# Antibody Fv variants against a bacterial DUF3024 domain-containing protein

Target, a bacterial DUF3024 domain-containing protein: MAFSEIELKRIEKEVGDFCEKRSPVEIRDKLSFQYRIKAHDVIIYTRRPRWDNPKEWMESDMAKIKYVRTSNMWQLFWQRANGKWFSYEPFPHSKNLKSIIEEIEADQYGCFFG

Starting Fv, with heavy (HC) and light (LC) chains each numbered sequentially: VH: QVQLVQSGAEVKKPGSSVKVSCKASGGSIEDFVLSWVRQAPGQGLEWMGWINAGAGKTNYAQKFQGRVIITADESSNTAYMELNSLKSEDTAVYYCAKGPMYRSIDEPSKAAGVFDIWGQGTMVTVSS VL: DIVLTQTPLSLPVSLGDQASISCRSSQSLLSSNGYTYLHWYLQKPGQSPKLLIYKVSNRFSGVPDRFSGSGSGTDFTLKISRVEAEDLGVYFCSQSQGPSLFTFGAGTKLELK

Backbone model:
Amino acid sequence: MAFSEIELKRIEKEVGDFCEKRSPVEIRDKLSFQYRIKAHDVIIYTRRPRWDNPKEWMESDMAKIKYVRTSNMWQLFWQRANGKWFSYEPFPHSKNLKSIIEEIEADQYGCFFG
Amino acid sequence: QVQLVQSGAEVKKPGSSVKVSCKASGGSIEDFVLSWVRQAPGQGLEWMGWINAGAGKTNYAQKFQGRVIITADESSNTAYMELNSLKSEDTAVYYCAKGPMYRSIDEPSKAAGVFDIWGQGTMVTVSS
Amino acid sequence: DIVLTQTPLSLPVSLGDQASISCRSSQSLLSSNGYTYLHWYLQKPGQSPKLLIYKVSNRFSGVPDRFSGSGSGTDFTLKISRVEAEDLGVYFCSQSQGPSLFTFGAGTKLELK
Repeated sequence: MAFSEIELKRIEKEVGDFCEKRSPVEIRDKLSFQYRIKAHDVIIYTRRPRWDNPKEWMESDMAKIKYVRTSNMWQLFWQRANGKWFSYEPFPHSKNLKSIIEEIEADQYGCFFG
Repeated sequence: QVQLVQSGAEVKKPGSSVKVSCKASGGSIEDFVLSWVRQAPGQGLEWMGWINAGAGKTNYAQKFQGRVIITADESSNTAYMELNSLKSEDTAVYYCAKGPMYRSIDEPSKAAGVFDIWGQGTMVTVSS
Repeated sequence: DIVLTQTPLSLPVSLGDQASISCRSSQSLLSSNGYTYLHWYLQKPGQSPKLLIYKVSNRFSGVPDRFSGSGSGTDFTLKISRVEAEDLGVYFCSQSQGPSLFTFGAGTKLELK
């Protein structure tokens, strides 16, 4: 069930580069983008200092990318305000992880950034 | 079909604040992005920011960052735009505008900055 | 900021004329996902703006086929094949390249000669 080393390198290339590009050194103390892996889920999240205690970090999930091994497909989810994950209906899946990242970057429905 | 009805005209003094409401009907405010756009007399259109109440997210134009607050009340299906520290150049008609519904298969594919339904507008006059 | 420059600012016409309105962007509006986020609105006197065309060439529901949009990259055009009285008003182009910072052209007033 875990990702292979080759799959982890592909995730680091596409998702990790996205996160690094959006977390330049000059703003990293105020906002950074990171990802974590849980089973087949790649979750992109933001880190910000807490408003009530600036020495602590607050993490907020923004996107979930699920790999479906049987179809060799990446599924894209967004998080509603109640914390539940919903399929991103405008672009719900792709065989190409880079295409998923491009749709997150475009964010044409205000579902990821903000 | 979604409709947007805004609160009435307001006259404000410089340095005060205004809060304009935008009530949606025919659809849930949680199902689309709602933007605020203003138009000074005889001028063009200026986007101020949006709220996605369904995602719990907002985004503001840099020009208004720190002065504008956009909120939504899901129980009343109403969005609000509050503009603080008003100046005479803030005299304008303020529109709320609906972006695409991200859960409707019957709606054409659109972008967040595509406004298919607009409120009637709210005139805000800032004068001493 | 992406600046949209419309020409002309005023376009006098007779009913039945063909009309053409230009919108030029200070940078390409082609997104990495292959879409171009350039849109057109009409605002009639005393009314809210109304969507005509989205993503360069897609007519919004109920918009007559005498309206057409074209262009790519930085240069875009709205055409009206036969102007009718209901088409008079101010036309705006707009862009929504990213998730924020949407901008509008200054407008083109379509009016009778």

All structures here were computed, and each mutation's effect was inferred from the predicted interface rather than measured.

## CDR-H3 between the target's W78 and Q108

HC Y102F + HC A111I + LC T36S underperformed the starting design by a wide margin in silico. HC Y102 had packed against the target's W78, Y109 and C111, while HC A111 grazed Q108 and LC T36 made no consistent contact. The variant could not be placed reliably on the target. Even modest changes can alter a loop's shape, but with these made together, none could be singled out. The starting design remained the incumbent.

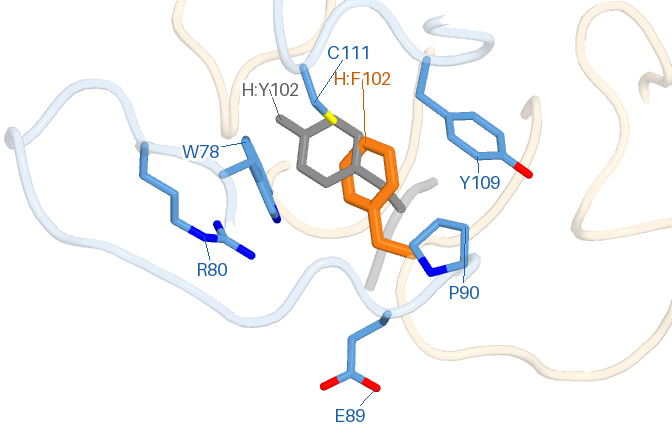
HC Y102F near target W78, Y109 and C111, with the old side chain gray, the new one orange and target residues blue. In every panel, a dashed line is a polar contact in that particular model; the description keeps to bonds found in a majority of the models.

HC G113K outperformed the incumbent in silico and replaced it. The glycine in CDR-H3 had made no lasting contact, whereas the lysine lay against the target's Q108. Lysine's long hydrocarbon stem can supply packing surface that glycine lacks. Contacts also appeared in CDR-H2, where HC A55 met target C111 and HC N59 packed against G114 and hydrogen-bonded to its backbone. The mutation may therefore have helped seat the whole Fv.

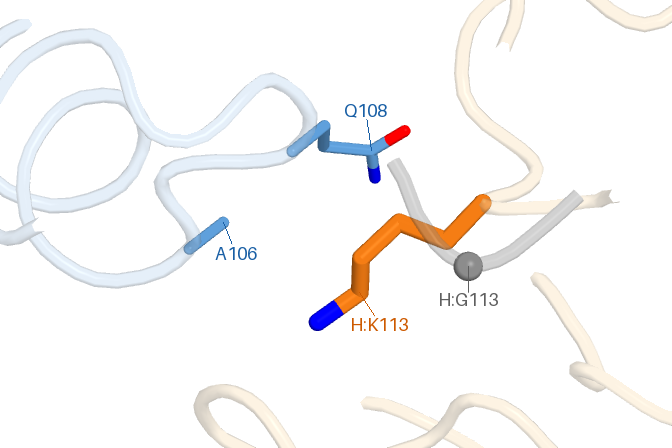
HC G113K beside target A106 and Q108.

HC R103Y performed on a par with the incumbent in silico and was not kept. The arginine in CDR-H3 had sat near the target's R80, pairing two positive charges. Tyrosine removed that pairing but only brushed target E89. Either the repulsion cost little, or relieving it was offset by giving up a positive charge near the acidic E89.

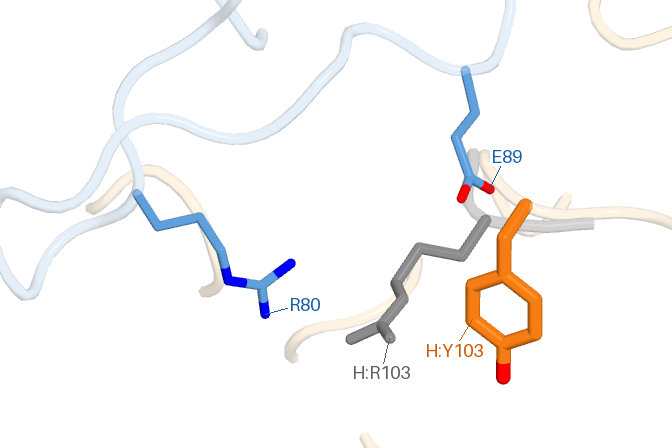
HC R103Y with target R80 and E89.

## The HC loops along the target's W78 to A81 and C-terminal tail

HC G54S + HC P100W + HC Y102H fell far below the incumbent in silico and was dropped. HC G54, in CDR-H2, had shared a backbone hydrogen bond with target A81. In CDR-H3, HC P100 had rested on Y109, and HC Y102 on W78, P90, Y109 and C111. No dependable binding mode emerged. Serine restricts the backbone more than glycine, tryptophan is much bulkier than proline, and histidine is smaller and more polar than tyrosine, so any of them could have contributed.

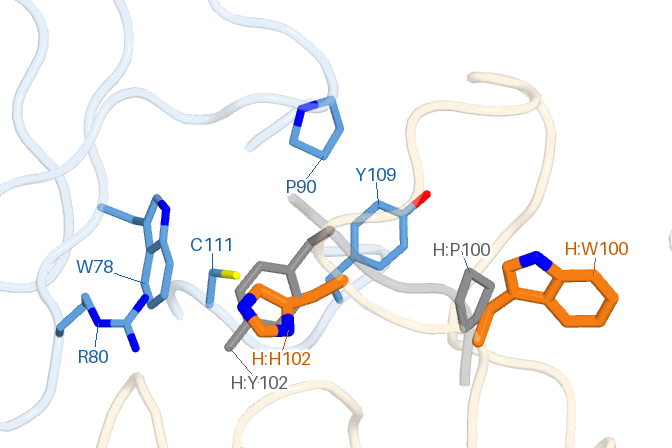
HC Y102H and HC P100W near target W78, P90, Y109 and C111.

HC E30W + HC G54Y + HC K113N also underperformed heavily in silico, leaving the incumbent unchanged. The backbone of HC E30, in CDR-H1, had hydrogen-bonded to target R80, HC G54 had bonded to A81, and HC K113 had packed on Q108. The prediction no longer settled on a complex. Large rings may have crowded the close backbone approaches, and asparagine lacks lysine's reach, but these effects could not be separated.

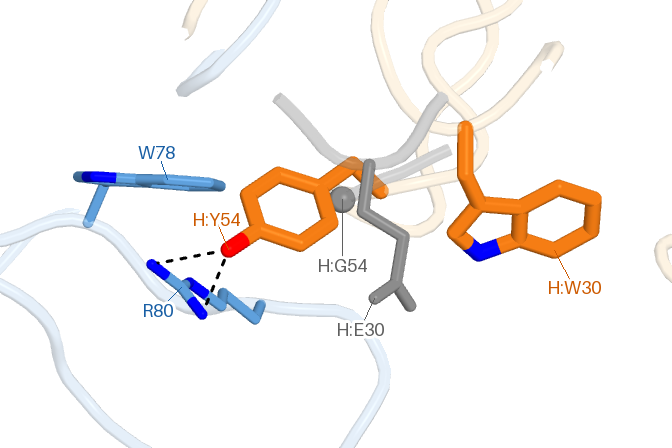
HC G54Y and HC E30W beside target W78 and R80.

With HC K57P, the variant sharply underperformed in silico and was discarded. This CDR-H2 lysine had stretched along the target's C-terminal C111, F112 and G114, hydrogen-bonding to the backbone of F112. With proline, the placement of the Fv became uncertain. Proline can neither cover that distance nor donate a hydrogen bond, and its ring constrains the backbone. Both lost contacts and a distorted loop were plausible causes.

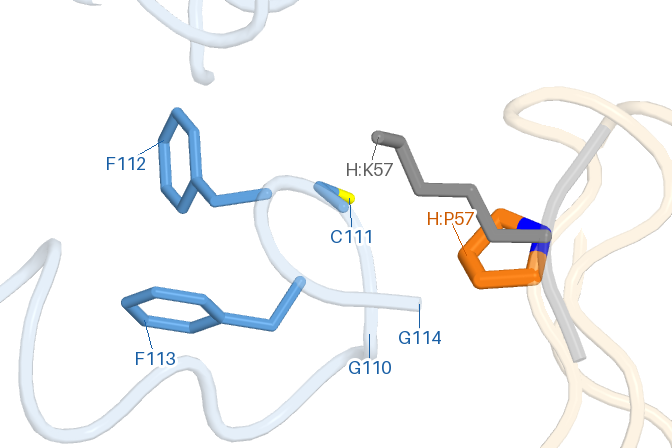
HC K57P against the target's G110 to G114 segment.

HC E30D underperformed the incumbent in silico and was set aside. Glutamate had hydrogen-bonded through its backbone to target R80, but aspartate hardly reached that residue. The charge was unchanged, which suggested that side-chain length or local conformation mattered. Because the lost bond came from the backbone, the shorter side chain probably acted indirectly.

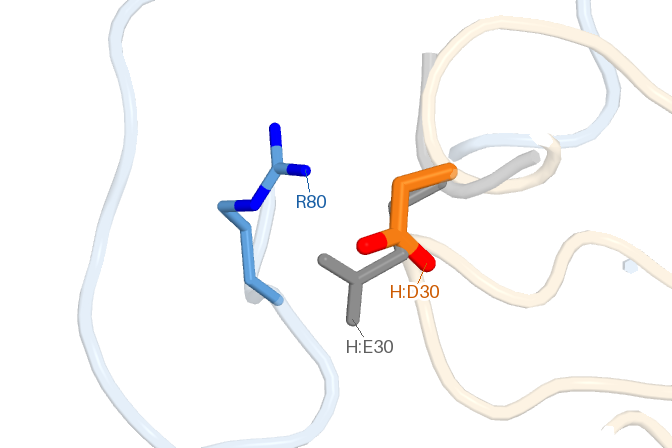
HC E30D next to target R80.

HC W50Y likewise underperformed in silico and was not retained. The CDR-H2 tryptophan had covered the target's Y109, G110 and G114. Tyrosine still packed on G114 and added a hydrogen bond to its backbone, but no longer covered Y109 or G110. Glycines leave their backbone open to a broad, flat ring, and that coverage appeared to be worth more than the new polar contact.

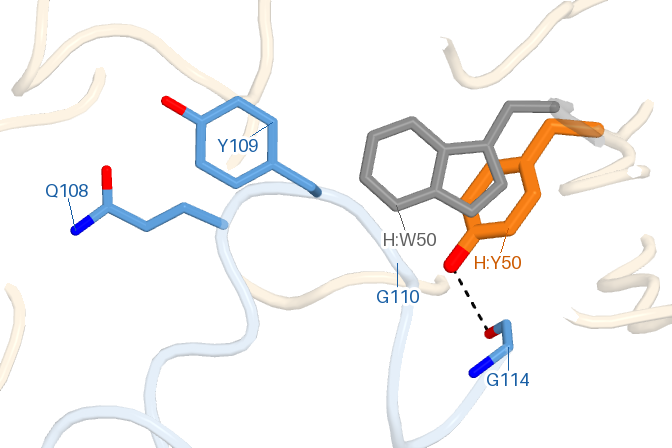
HC W50Y with target Y109, G110 and G114.

## Around the target's Y109

HC K57V + HC Y102W + HC K110M underperformed by a large margin in silico, so the incumbent stayed. HC K57 had held the target's tail, HC Y102 had nestled among W78, P90, Y109 and C111, and HC K110 in CDR-H3 had just touched Y109. No trustworthy arrangement was predicted. Valine, like the earlier proline, lacks lysine's length and side-chain donor, which made it a reasonable suspect. The larger ring at HC 102 or the methionine could also have been responsible.

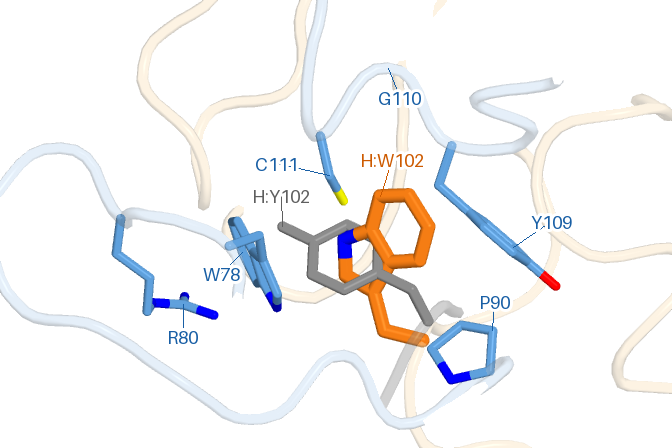
HC Y102W overlaid on the incumbent's pose, near target W78, P90, Y109 and C111.

On its own, HC K110Y greatly underperformed the incumbent in silico and was rejected. The lysine had made only glancing contact with target Y109, yet the tyrosine variant had no well-defined position on the target. So small a contact did not explain the result. The lysine may have supported the shape of CDR-H3, or the ring may have lacked room.

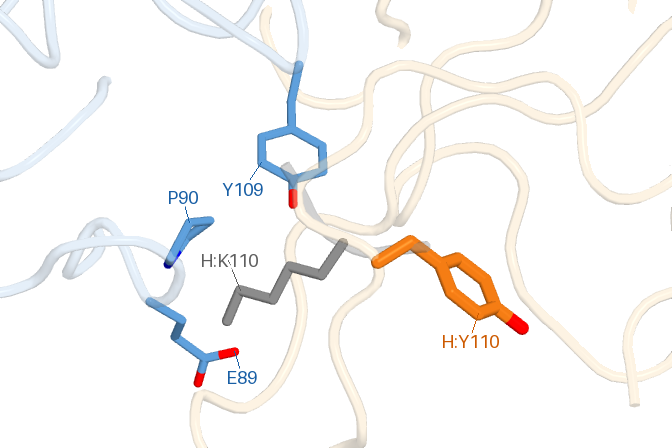
HC K110Y superposed on the incumbent's pose, with target E89, P90 and Y109.

HC P100I underperformed severely in silico and was not carried forward. Proline had packed against target Y109, and with isoleucine the complex could not be modelled with confidence. Both side chains are nonpolar, so hydrophobicity alone seemed insufficient. Proline's compact ring and its restraint on the CDR-H3 backbone may have mattered, a reading consistent with the earlier variant containing HC P100W.

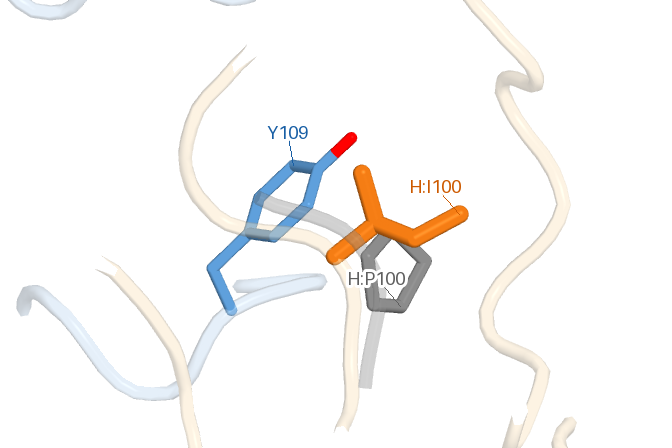
HC P100I placed on the incumbent's pose, beside target Y109.

## The target's R80, A81 and E89

HC D31N + HC Y102F + HC A111L outperformed in silico and became the incumbent. In CDR-H1, HC D31 had formed a salt bridge with target R80, which the neutral asparagine only skimmed. HC F102 kept the packing on W78, Y109 and C111 but lost P90. HC A111 had by then been making a backbone hydrogen bond to Y109, whereas leucine had no persistent contact.

These contact losses did not explain the gain. Phenylalanine may have suited its largely nonpolar surroundings, but no variant isolated it. Its presence in the very first variant too showed that a mutation cannot be judged from one combination.

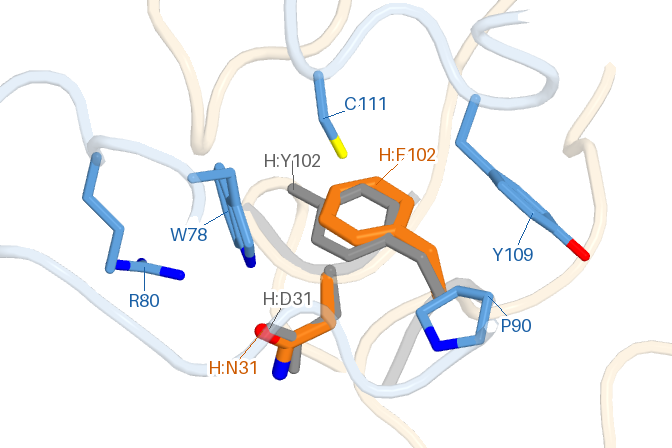
HC Y102F and HC D31N with target W78, R80, Y109 and C111.

HC N31D + HC T58A + HC S104W outperformed that design in silico and took over as the incumbent. The restored HC D31 did not recover its salt bridge to target R80 or make any regular contact. At HC 58 in CDR-H2, alanine grazed G114 just as threonine had. In CDR-H3, HC S104 had scarcely touched E89, but HC W104 hydrogen-bonded to it through its backbone. Neighbouring HC I105 gained its own backbone bond to E89 and packed against E89 and P90. Tryptophan may have repositioned the loop, although the gain belonged to the combination.

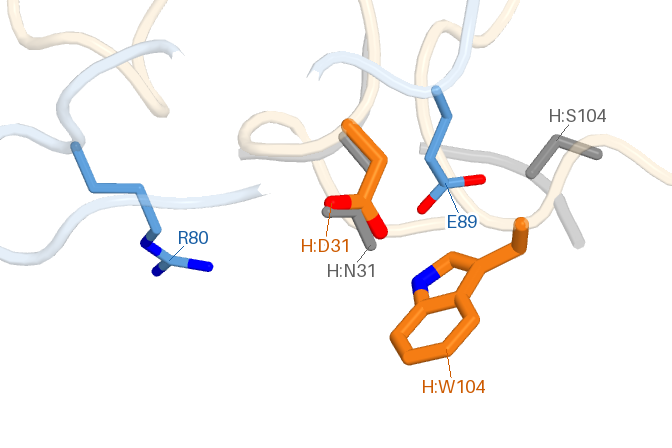
HC S104W and HC N31D with target R80 and E89.

HC N52T + HC N59S + HC F102E badly underperformed in silico and was abandoned. In CDR-H2, HC N52 had hydrogen-bonded to the backbone of target Y109 and packed on G110, while HC N59 had both bonded to and packed on G114. HC F102 had lain against W78, Y109 and C111. The variant gave no convincing docked structure. The shorter hydroxyl side chains may have missed the target's backbone, and glutamate would have put a charge among nonpolar groups, but their shares remained unknown.

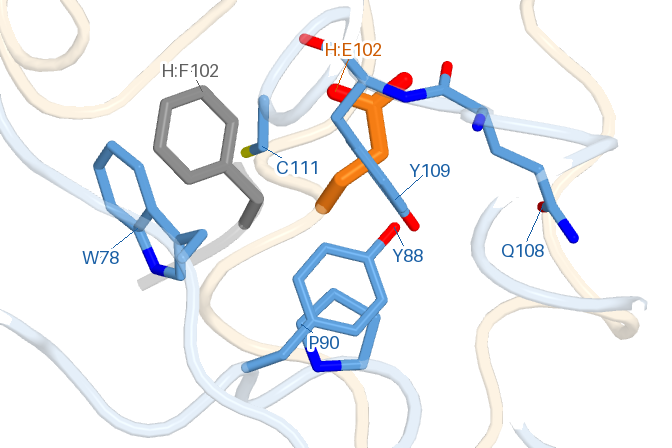
HC F102E overlaid on the incumbent's pose, near target W78, Y109 and C111.

HC G56S underperformed in silico, and the incumbent stood. Glycine and serine at this CDR-H2 position both made only slight contact with target A81. Over in CDR-H3, however, the backbone hydrogen bond from HC I105 to E89 disappeared. Serine may have changed the turn enough to shift the Fv, though the local contacts offered no direct explanation.

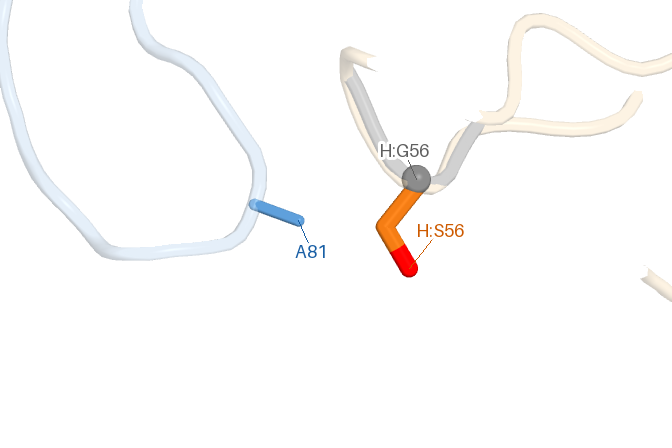
HC G56S beside target A81.

## The whole interface

The best design carried HC T58A + HC Y102F + HC S104W + HC A111L + HC G113K. It far outperformed the start in silico and had a confidently predicted interface.

Its sequence was: VH: QVQLVQSGAEVKKPGSSVKVSCKASGGSIEDFVLSWVRQAPGQGLEWMGWINAGAGKANYAQKFQGRVIITADESSNTAYMELNSLKSEDTAVYYCAKGPMFRWIDEPSKLAKVFDIWGQGTMVTVSS VL: DIVLTQTPLSLPVSLGDQASISCRSSQSLLSSNGYTYLHWYLQKPGQSPKLLIYKVSNRFSGVPDRFSGSGSGTDFTLKISRVEAEDLGVYFCSQSQGPSLFTFGAGTKLELK

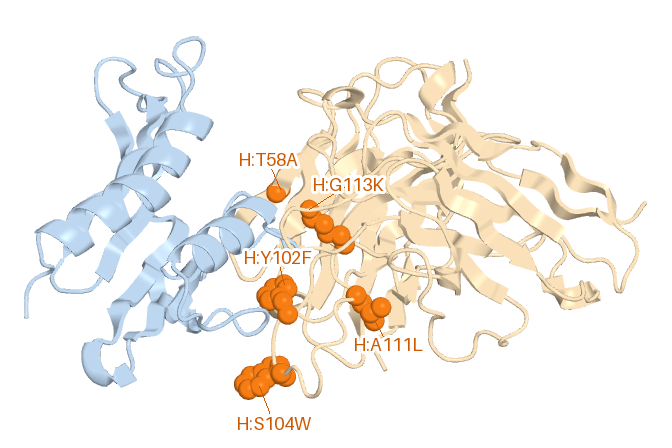
The whole final complex, with the target pale blue, the Fv pale orange and side chains that differ from the start as orange spheres.

The predictions favored an interface built mainly by the HC around the target's W78 and its tail from Q108 to G114. They favored broad tryptophan coverage at HC 50, proline at HC 100 and a long hydrogen-bond donor such as HC K57. The best design also placed a phenyl ring at HC 102 against W78, Y109 and C111, with HC N52 and HC N59 bonding to the tail's backbone. HC K113 packed on Q108, and LC Y37 hydrogen-bonded to it.

Toward the edges, the predictions preferred glutamate at HC 30, which ended in a salt bridge with target R80, and glycine at HC 56. HC G54 kept its backbone bond to A81. Target E89 took backbone bonds from HC W104 and HC I105 and a salt bridge from HC R103.

The predictions disfavored shrinking HC E30 or HC W50, proline at HC 57, isoleucine at HC 100, and even changes at the lightly touching HC G56 and HC K110. Replacing HC G54, or putting histidine, tryptophan or glutamate at HC 102, fared poorly too, but those warnings rested only on combined mutations.